Engineer: The target is probable N-acetyltransferase 14, with this sequence: MEVLAEVHHRDGYPVNWPDRPADWLSSGARLGAWVAEFDGRVAGHVALYAAGEGDVAPTRWPEGPTAVVSRLFVAPWARGHRLGALLIGRADAEARRRGLHPVLDVVATDTAAAALYERLGWRLLATVEQRWGPEQTVTMHCYAAPR

The starting minibinder is: HLTIEDRFDLIFDFLASQDLRAVISVDNDRVRILVFDRDDDGSDSRSALFVLVFPSEDAFERFFRENSGDDPEEQARFLREYLGLQ

Computed backbone of the complex, before any changes:
């Protein structure tokens, strides 16, 4: 029961449209959030969310309902103490308790995070390209927790 | 005629003018457009102010063509109204 802070629900799209050719949805509900403490200080955090329409990784897991792990962070001063694995394990346990399979996205250049997930047995589901500007493309990896 | 890439570029340009930014992806033909505040790094869909999802590239192109034709200024005007922006 360690919660860093509740992120405000997004002020979604409030207008009614007579036709909705595009899906105008808020993100999925937050299922849980946890902090890790080390030496009496907050050293990291993670959150778990229900899958939303904006999430790609859930679309790549065909075997059942998913939850999205997000906002994983371990402070640089606290690295080397397996806090990332601890945080992921807590989110994983909560997802499984709810009957949801954990998935996530990570920017491909975040090799430390990818190495952590792979070391924990997470499987690469897909690699997708995102455009972040007219001439800016970012590669994202989608991972799923082990069965 | 505006290509899908032209329309994406126009979306990026318009949103930048509104102190917003977009992340656009095409995955299994589905087009997702996540719109963030300019100061958001855009790495987490949970922070998006708006999420637009089109079931196909064709659906995306028809939507903008039907509502704004091939005129860049009309696309910007339409998107401003559609998102409820000033």
């Amino acid at each position: 029961m360690e919660v860093l802070a509740e992120v405000h629900h997004r002020d979604g799209y409030p207008v009614n449209w007579p036709d909705r050719p595009a899906d105008w949805l808020s993100s999925g509900a937050r299922l849980g959030a946890w902090v890790a403490e080390f030496d009496g200080r907050v050293a990291g955090h993670v959150a778990l969310y229900a899958a939303g329409e904006g999430d790609v990784a859930p679309t790549r897991w065909p075997e059942g309902p998913t939850a999205v792990v997000s906002r994983l962070f371990v402070a640089p001063w606290a690295r080397g103490h397996r806090l990332g694995a601890l945080l992921i394990g807590r989110a994983d346990a909560e997802a499984r308790r709810r009957g949801l399979h954990p998935v996530l996205d990570v920017v491909a250049t975040d090799t430390a995070a990818a190495a952590l997930y792979e070391r924990l047995g997470w499987r690469l589901l897909a690699t997708v390209e995102q455009r972040w500007g007219p001439e800016q493309t970012v590669t994202m990896h989608c991972y799923a927790a082990p069965r | 005629h505006l290509t899908i890439e032209d329309r994406f570029d126009l979306i990026f340009d318009f949103l930048a003018s509104q102190d917003l930014r977009a992340v656009i992806s095409v995955d299994n033909d589905r087009v997702r457009i996540l719109v963030f505040d300019r100061d958001d790094d855009g790495s987490d869909s949970r922070s998006a102010l708006f999420v637009l999802v089109f079931p196909s590239e064709d659906a995306f192109e028809r939507f903008f063509r039907e509502n704004s034709g091939d005129d860049p200024e009309e696309q910007a005007r339409f998107l401003r109204e559609y998102l409820g922006l000033q």

Analyst: Every structure and binding outcome here is predicted by computation, and none is measured.

Engineer: The first candidate pairs N28Q with S47D. Both are binder loop positions, with Asn28 grazing target Arg60 and Ser47 grazing target Arg71. What happens?

Analyst: Predicted affinity rises, and this becomes the incumbent. Gln28 rests against Arg60 and Asp47 forms a salt bridge with Arg71, though binder Phe8 loosens from target Arg131. Longer reach and complementary charge could both help, so neither swap gets sole credit.

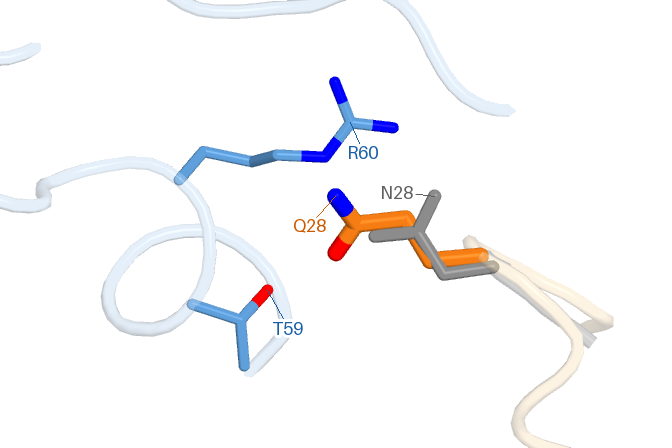
N28Q beside target Thr59 and Arg60, with the old side chain gray, the new one orange and target residues blue. In every panel, a dashed line is a polar contact in that particular model; a bond that most other predictions lack is treated as absent in the text.

Engineer: What about A22R with D41A? Binder Ala22, in the first strand, brushes target Arg131 and Trp132, and loop residue Asp41 brushes Trp132.

Analyst: The calculation strongly disfavors the pair and finds no reliable binding arrangement, so the incumbent stays. A bulky cation near Arg131 might crowd or repel it, but losing Asp41 could also matter.

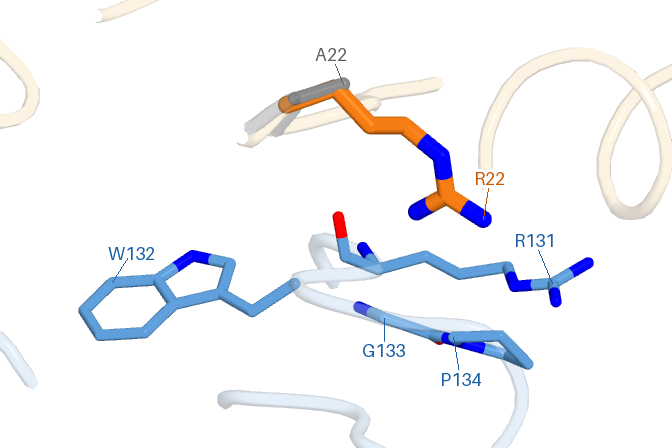
A22R, overlaid on the earlier pose, near target Arg131, Trp132, Gly133 and Pro134.

Engineer: S45P changes a binder loop serine that hydrogen-bonds to target Asp55. How does it fare?

Analyst: It is predicted to bind more tightly and is carried forward. The binder repositions, and Pro45 lies against target Gly54 instead. Proline restricts the backbone, so it may hold the loop in a shape worth more than the lost hydrogen bond.

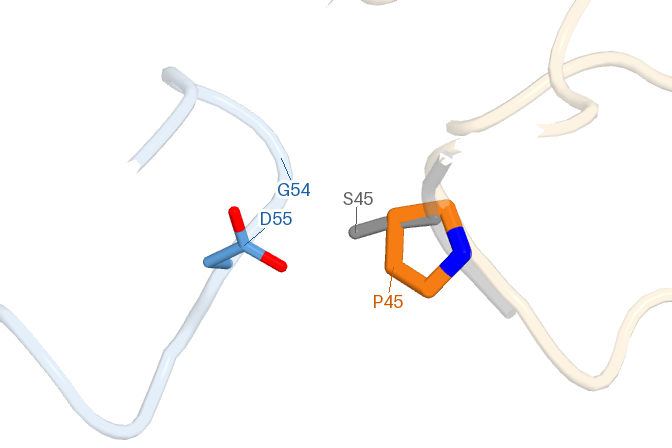
S45P with target Gly54 and Asp55.

Engineer: Now take R32P and P55F. Binder Arg32, in the second strand, hydrogen-bonds to the backbone of target Glu53 and leans on Gly54 and Val56. Binder Pro55, in a loop, skims target Tyr13 and Val15.

Analyst: Predicted affinity falls sharply, with no trustworthy pose, and both are dropped. Proline cannot supply arginine's hydrogen bond and tends to disrupt strands. That is a plausible cause, although P55F is not tested separately.

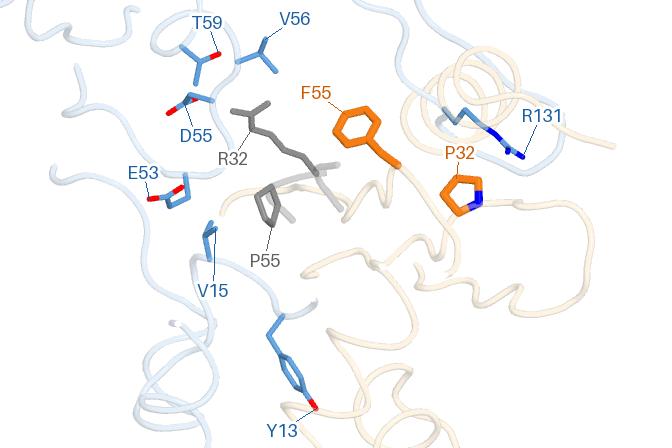
R32P and P55F, overlaid on the earlier pose, with nearby target residues including Tyr13, Val15, Glu53 and Val56.

Engineer: And L49Q with Y82K? Leu49, in the binder's third strand, lightly meets target Trp24 and Leu25. Tyr82, in its third helix, sits against target Trp17 and Trp24.

Analyst: This candidate is superior by the score and takes over. Gln49 remains marginal, while Lys82 keeps the Trp17 contact and gives up Trp24. Lysine's long chain can lie along an aromatic ring, but the contacts don't explain the gain.

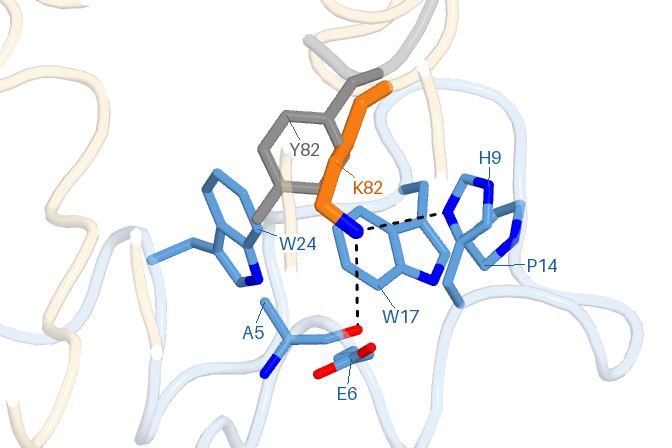
Y82K among target residues including Trp17 and Trp24.

Engineer: Binder Phe8, in the first helix, now only grazes target Arg131. What does F8Y do?

Analyst: Predicted affinity holds about level, so Phe8 stays. Tyr8 settles against Arg131, and binder Leu79 and Leu83 reach target Trp17. Added contacts evidently need not add predicted strength.

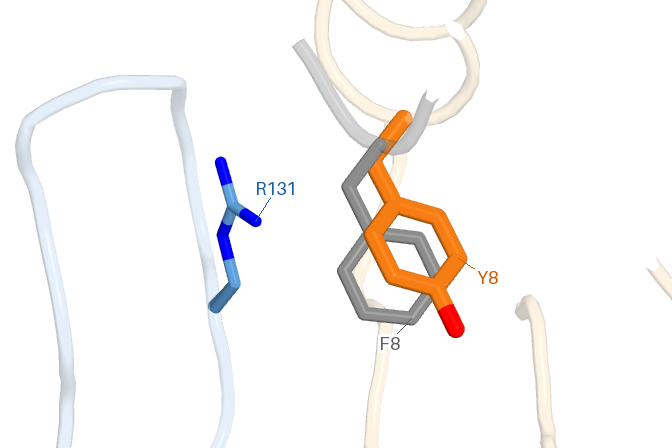
F8Y next to target Arg131.

Engineer: How about K82H, replacing the binder lysine that rests on target Trp17?

Analyst: The calculation shows no real preference, and Lys82 remains. The binder moves, and His82 contacts and hydrogen-bonds to target Asp23. Binder Leu52 also meets Asp23, and binder Val51 meets target Leu25. One set of contacts seems to substitute for another.

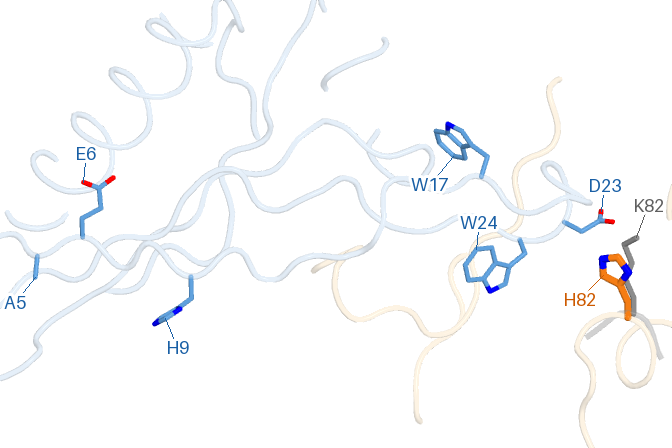
K82H with target residues including Trp17, Asp23 and Trp24.

Engineer: Val23, in the binder's first strand, nestles against target Gln130 and Trp132. What comes of V23L?

Analyst: It is predicted to bind about as tightly, and the incumbent stands. Leu23 keeps both partners in an adjusted pose. Binder Arg21 gains hydrogen bonds to target Gln136 and the Trp132 backbone, while binder Phe12 loses Trp132. Those changes may cancel.

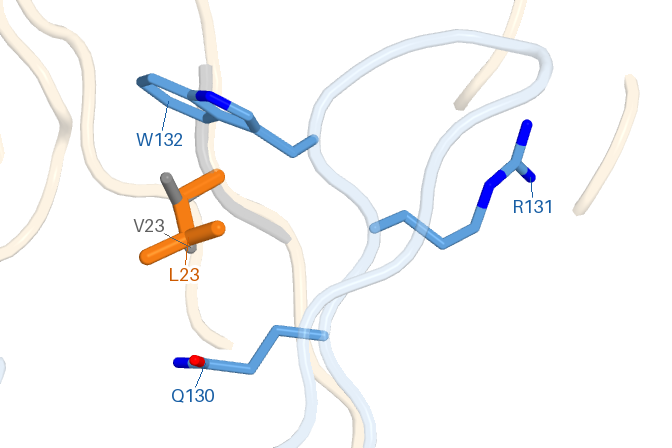
V23L beside target Gln130, Arg131 and Trp132.

Engineer: And V23S, at that same valine against target Gln130 and Trp132?

Analyst: Predicted affinity is essentially unchanged, so valine is kept. Ser23 hydrogen-bonds to Gln130 as the binder shifts. Binder Asp27 loses contact with target Val128, and binder Phe50 with target Trp24. Position 23 apparently accepts either a hydrophobic or a small polar side chain.

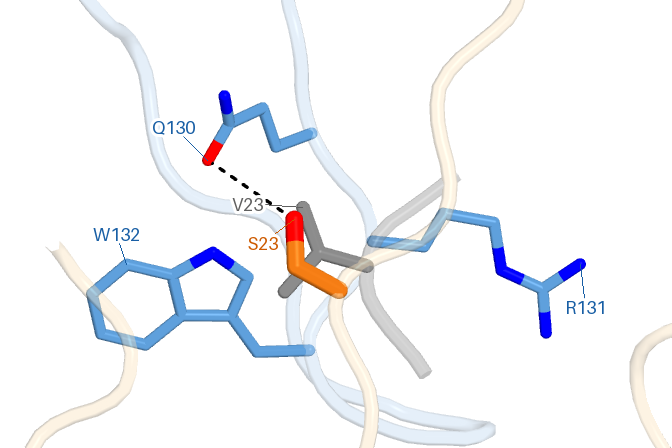
V23S beside target Gln130, Arg131 and Trp132.

Engineer: Binder Asp27, also in the first strand, makes a salt bridge with target Arg60 and touches Val128. What does D27Q give?

Analyst: Predicted affinity decreases, and Asp27 is retained. Gln27 still touches Val128, but the salt bridge is gone. Since this swap comes alone, it is good evidence that the negative charge facing Arg60 matters.

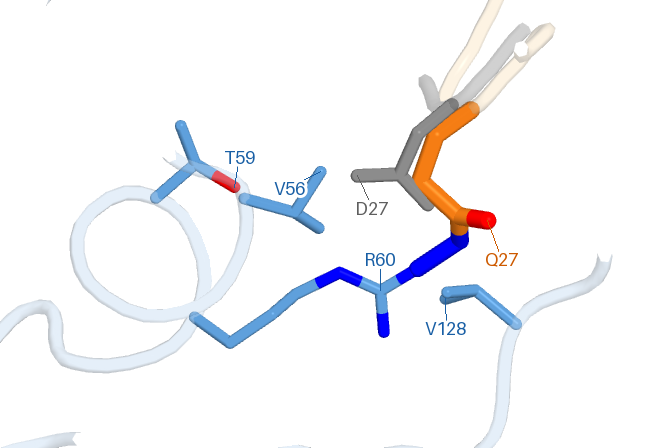
D27Q with target Val56, Thr59, Arg60 and Val128.

Engineer: Consider P45S with V51E. Binder Pro45 lies against target Gly54, and Val51, in the third strand, shares a backbone hydrogen bond with target Trp24.

Analyst: That candidate is far inferior by the score and is discarded. Ser45 only skims target Asp55, and Glu51 loses the backbone bond, staying loosely near target Leu25 and Gly54. Binder Arg32 trades target Glu53 and Val56 for Gly54 and Asp55 bonds. Undoing the helpful proline probably costs something, and an added acid may sit poorly near Glu53 and Asp55.

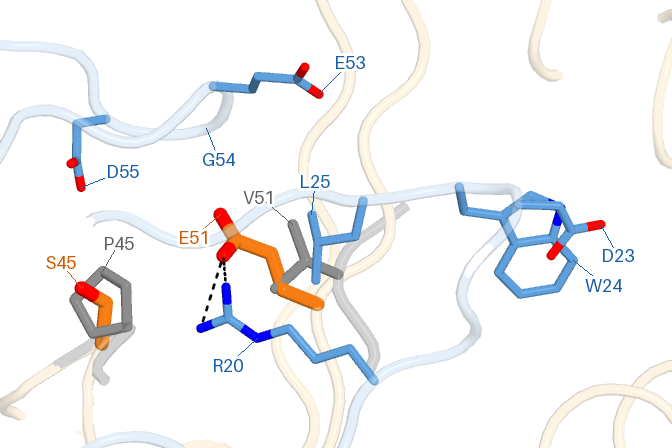
V51E and P45S with target residues including Trp24, Leu25, Gly54 and Asp55.

Engineer: Ser43, in a binder loop, makes only glancing contact with target Val107. What happens with S43F?

Analyst: Predicted affinity increases, making this the incumbent. Phe43 fits against target Asp105, Val107, Trp132 and Met140. As the binder resettles, its Arg30 gains a salt bridge with target Glu53, and its Asp44 loses one with target Arg71. The ring likely covers a largely hydrophobic patch that serine leaves unfilled.

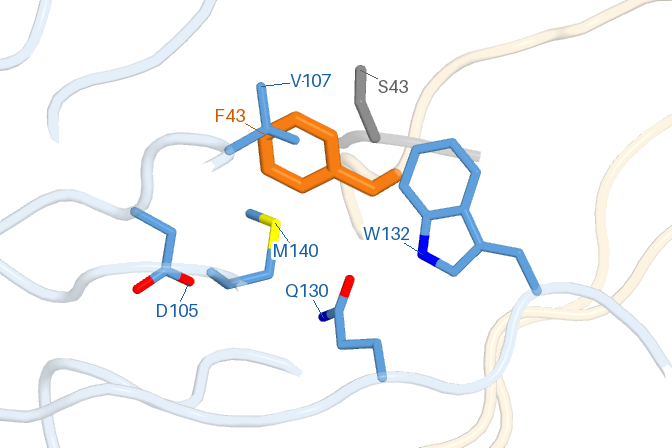
S43F with target Asp105, Val107, Gln130, Trp132 and Met140.

Engineer: Q49L restores the original leucine where binder Gln49 now brushes target Val15. How does that compare?

Analyst: The two are about even by the score, and Gln49 stays. Leu49 only skirts target Asn16 and Trp17. This position seems to matter little, which hints that Y82K drove the earlier paired gain, though the surrounding design has since changed.

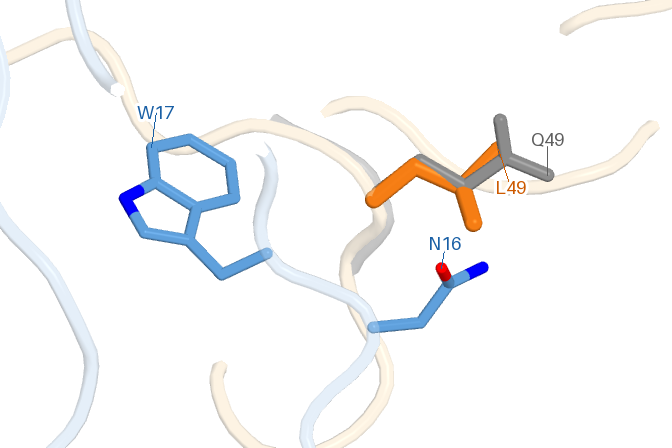
Q49L near target Asn16 and Trp17.

Engineer: What about V23E with R30D? Binder Val23 contacts target Gln130 and Trp132, and Arg30, in the second strand, has that salt bridge with target Glu53.

Analyst: The pair is predicted to bind much more weakly, with no dependable placement, and is set aside. Asp30 would turn attraction to Glu53 into repulsion. Position 23 tolerates leucine and serine, but a charge there may be another matter, so either swap could be responsible.

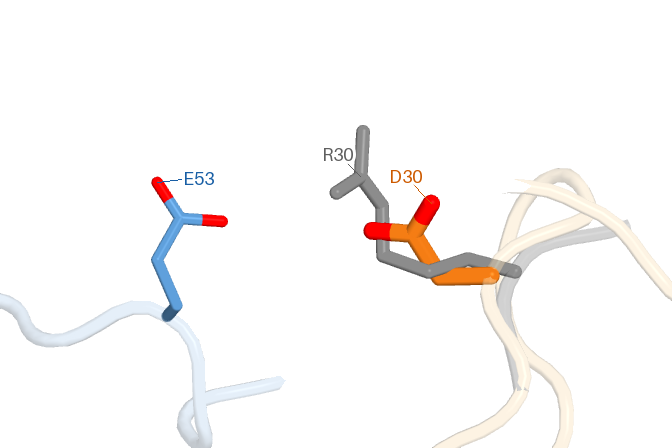
R30D, overlaid on the earlier pose, near target Glu53.

Engineer: Take F12E with F43I. Phe12, in the binder's first helix, covers target Arg131, Trp132, Gly133 and Pro134. Binder Phe43 meets target Asp105, Val107, Trp132 and Met140.

Analyst: The calculation disfavors this candidate, so both phenylalanines remain. Glu12 forms a salt bridge with Arg131 and keeps Gly133, but loses Trp132 and Pro134. Ile43 keeps its partners except Asp105. The new charge pair seems not to repay the lost aromatic surface, though the cost can't be divided between the swaps.

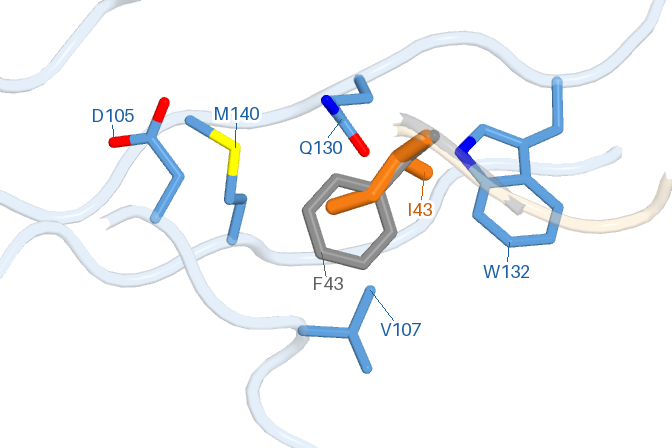
F43I with target Asp105, Val107, Gln130, Trp132 and Met140.

Engineer: And R46E with L52N? Binder loop residue Arg46 makes a salt bridge with target Asp55 and lies against target Tyr13, Ser27 and Tyr49. Leu52, in the binder's third strand, rests on target Trp24.

Analyst: Predicted affinity falls steeply, and neither swap is kept. In a displaced pose, Glu46 retains Tyr49 and hydrogen-bonds to target Arg20 and Ser70, but sits near the like charge of Asp55. Binder Asp44 loses its own bond to Ser70. Asn52 still meets Trp24. Charge repulsion is a likely cause, possibly compounded by the more polar residue against the tryptophan.

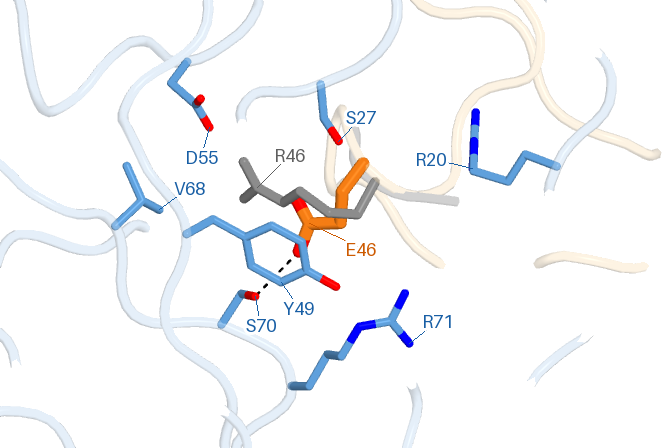
R46E among target residues including Arg20, Tyr49, Asp55 and Ser70.

Engineer: Which design comes out best overall?

Analyst: The one carrying N28Q, S43F, S45P, S47D, L49Q and Y82K. It is predicted to bind much more tightly than the start, with a confidently modelled interface. Its sequence is: HLTIEDRFDLIFDFLASQDLRAVISVDQDRVRILVFDRDDDGFDPRDAQFVLVFPSEDAFERFFRENSGDDPEEQARFLREKLGLQ

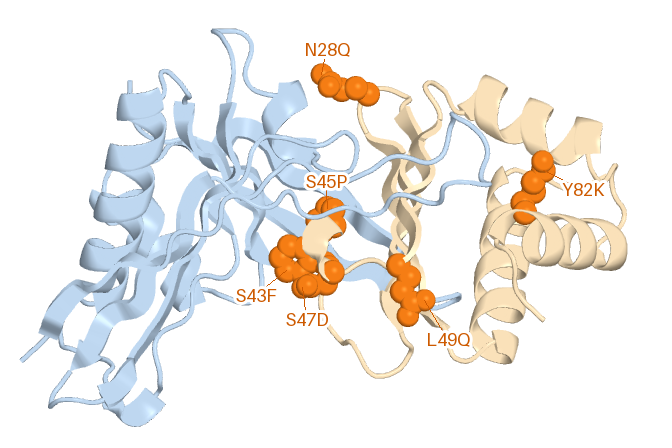
The final complex, with the target pale blue, the binder pale orange and side chains that differ from the start as orange spheres.

Engineer: So what does this target want from a binder?

Analyst: The predictions favor aromatic cover around target Trp132, with binder Phe43 against Val107 and Met140, and binder Phe12 along Arg131 to Pro134. Binder Ile24 adds a backbone hydrogen bond to Arg131, and Leu52 and Leu83 rest on target Trp24.

They also favor matched charges. Binder acids at 9, 27 and 47 face target Arg131, Arg60 and Arg71, while binder arginines at 30, 32 and 46 serve the acidic Glu53 to Asp55 loop. Proline suits binder position 45, beside that loop. The clearest evidence is for Asp27, Phe43 and Pro45, each tested by a lone swap. Binder positions 8, 23 and 49 tolerate the uncharged alternatives tried.

The predictions argue against neutralizing Asp27. Less directly, since these come from paired swaps, they argue against acids facing the acidic loop, proline at strand position 32, arginine at 22, and giving up the aromatic rings at 12 and 43.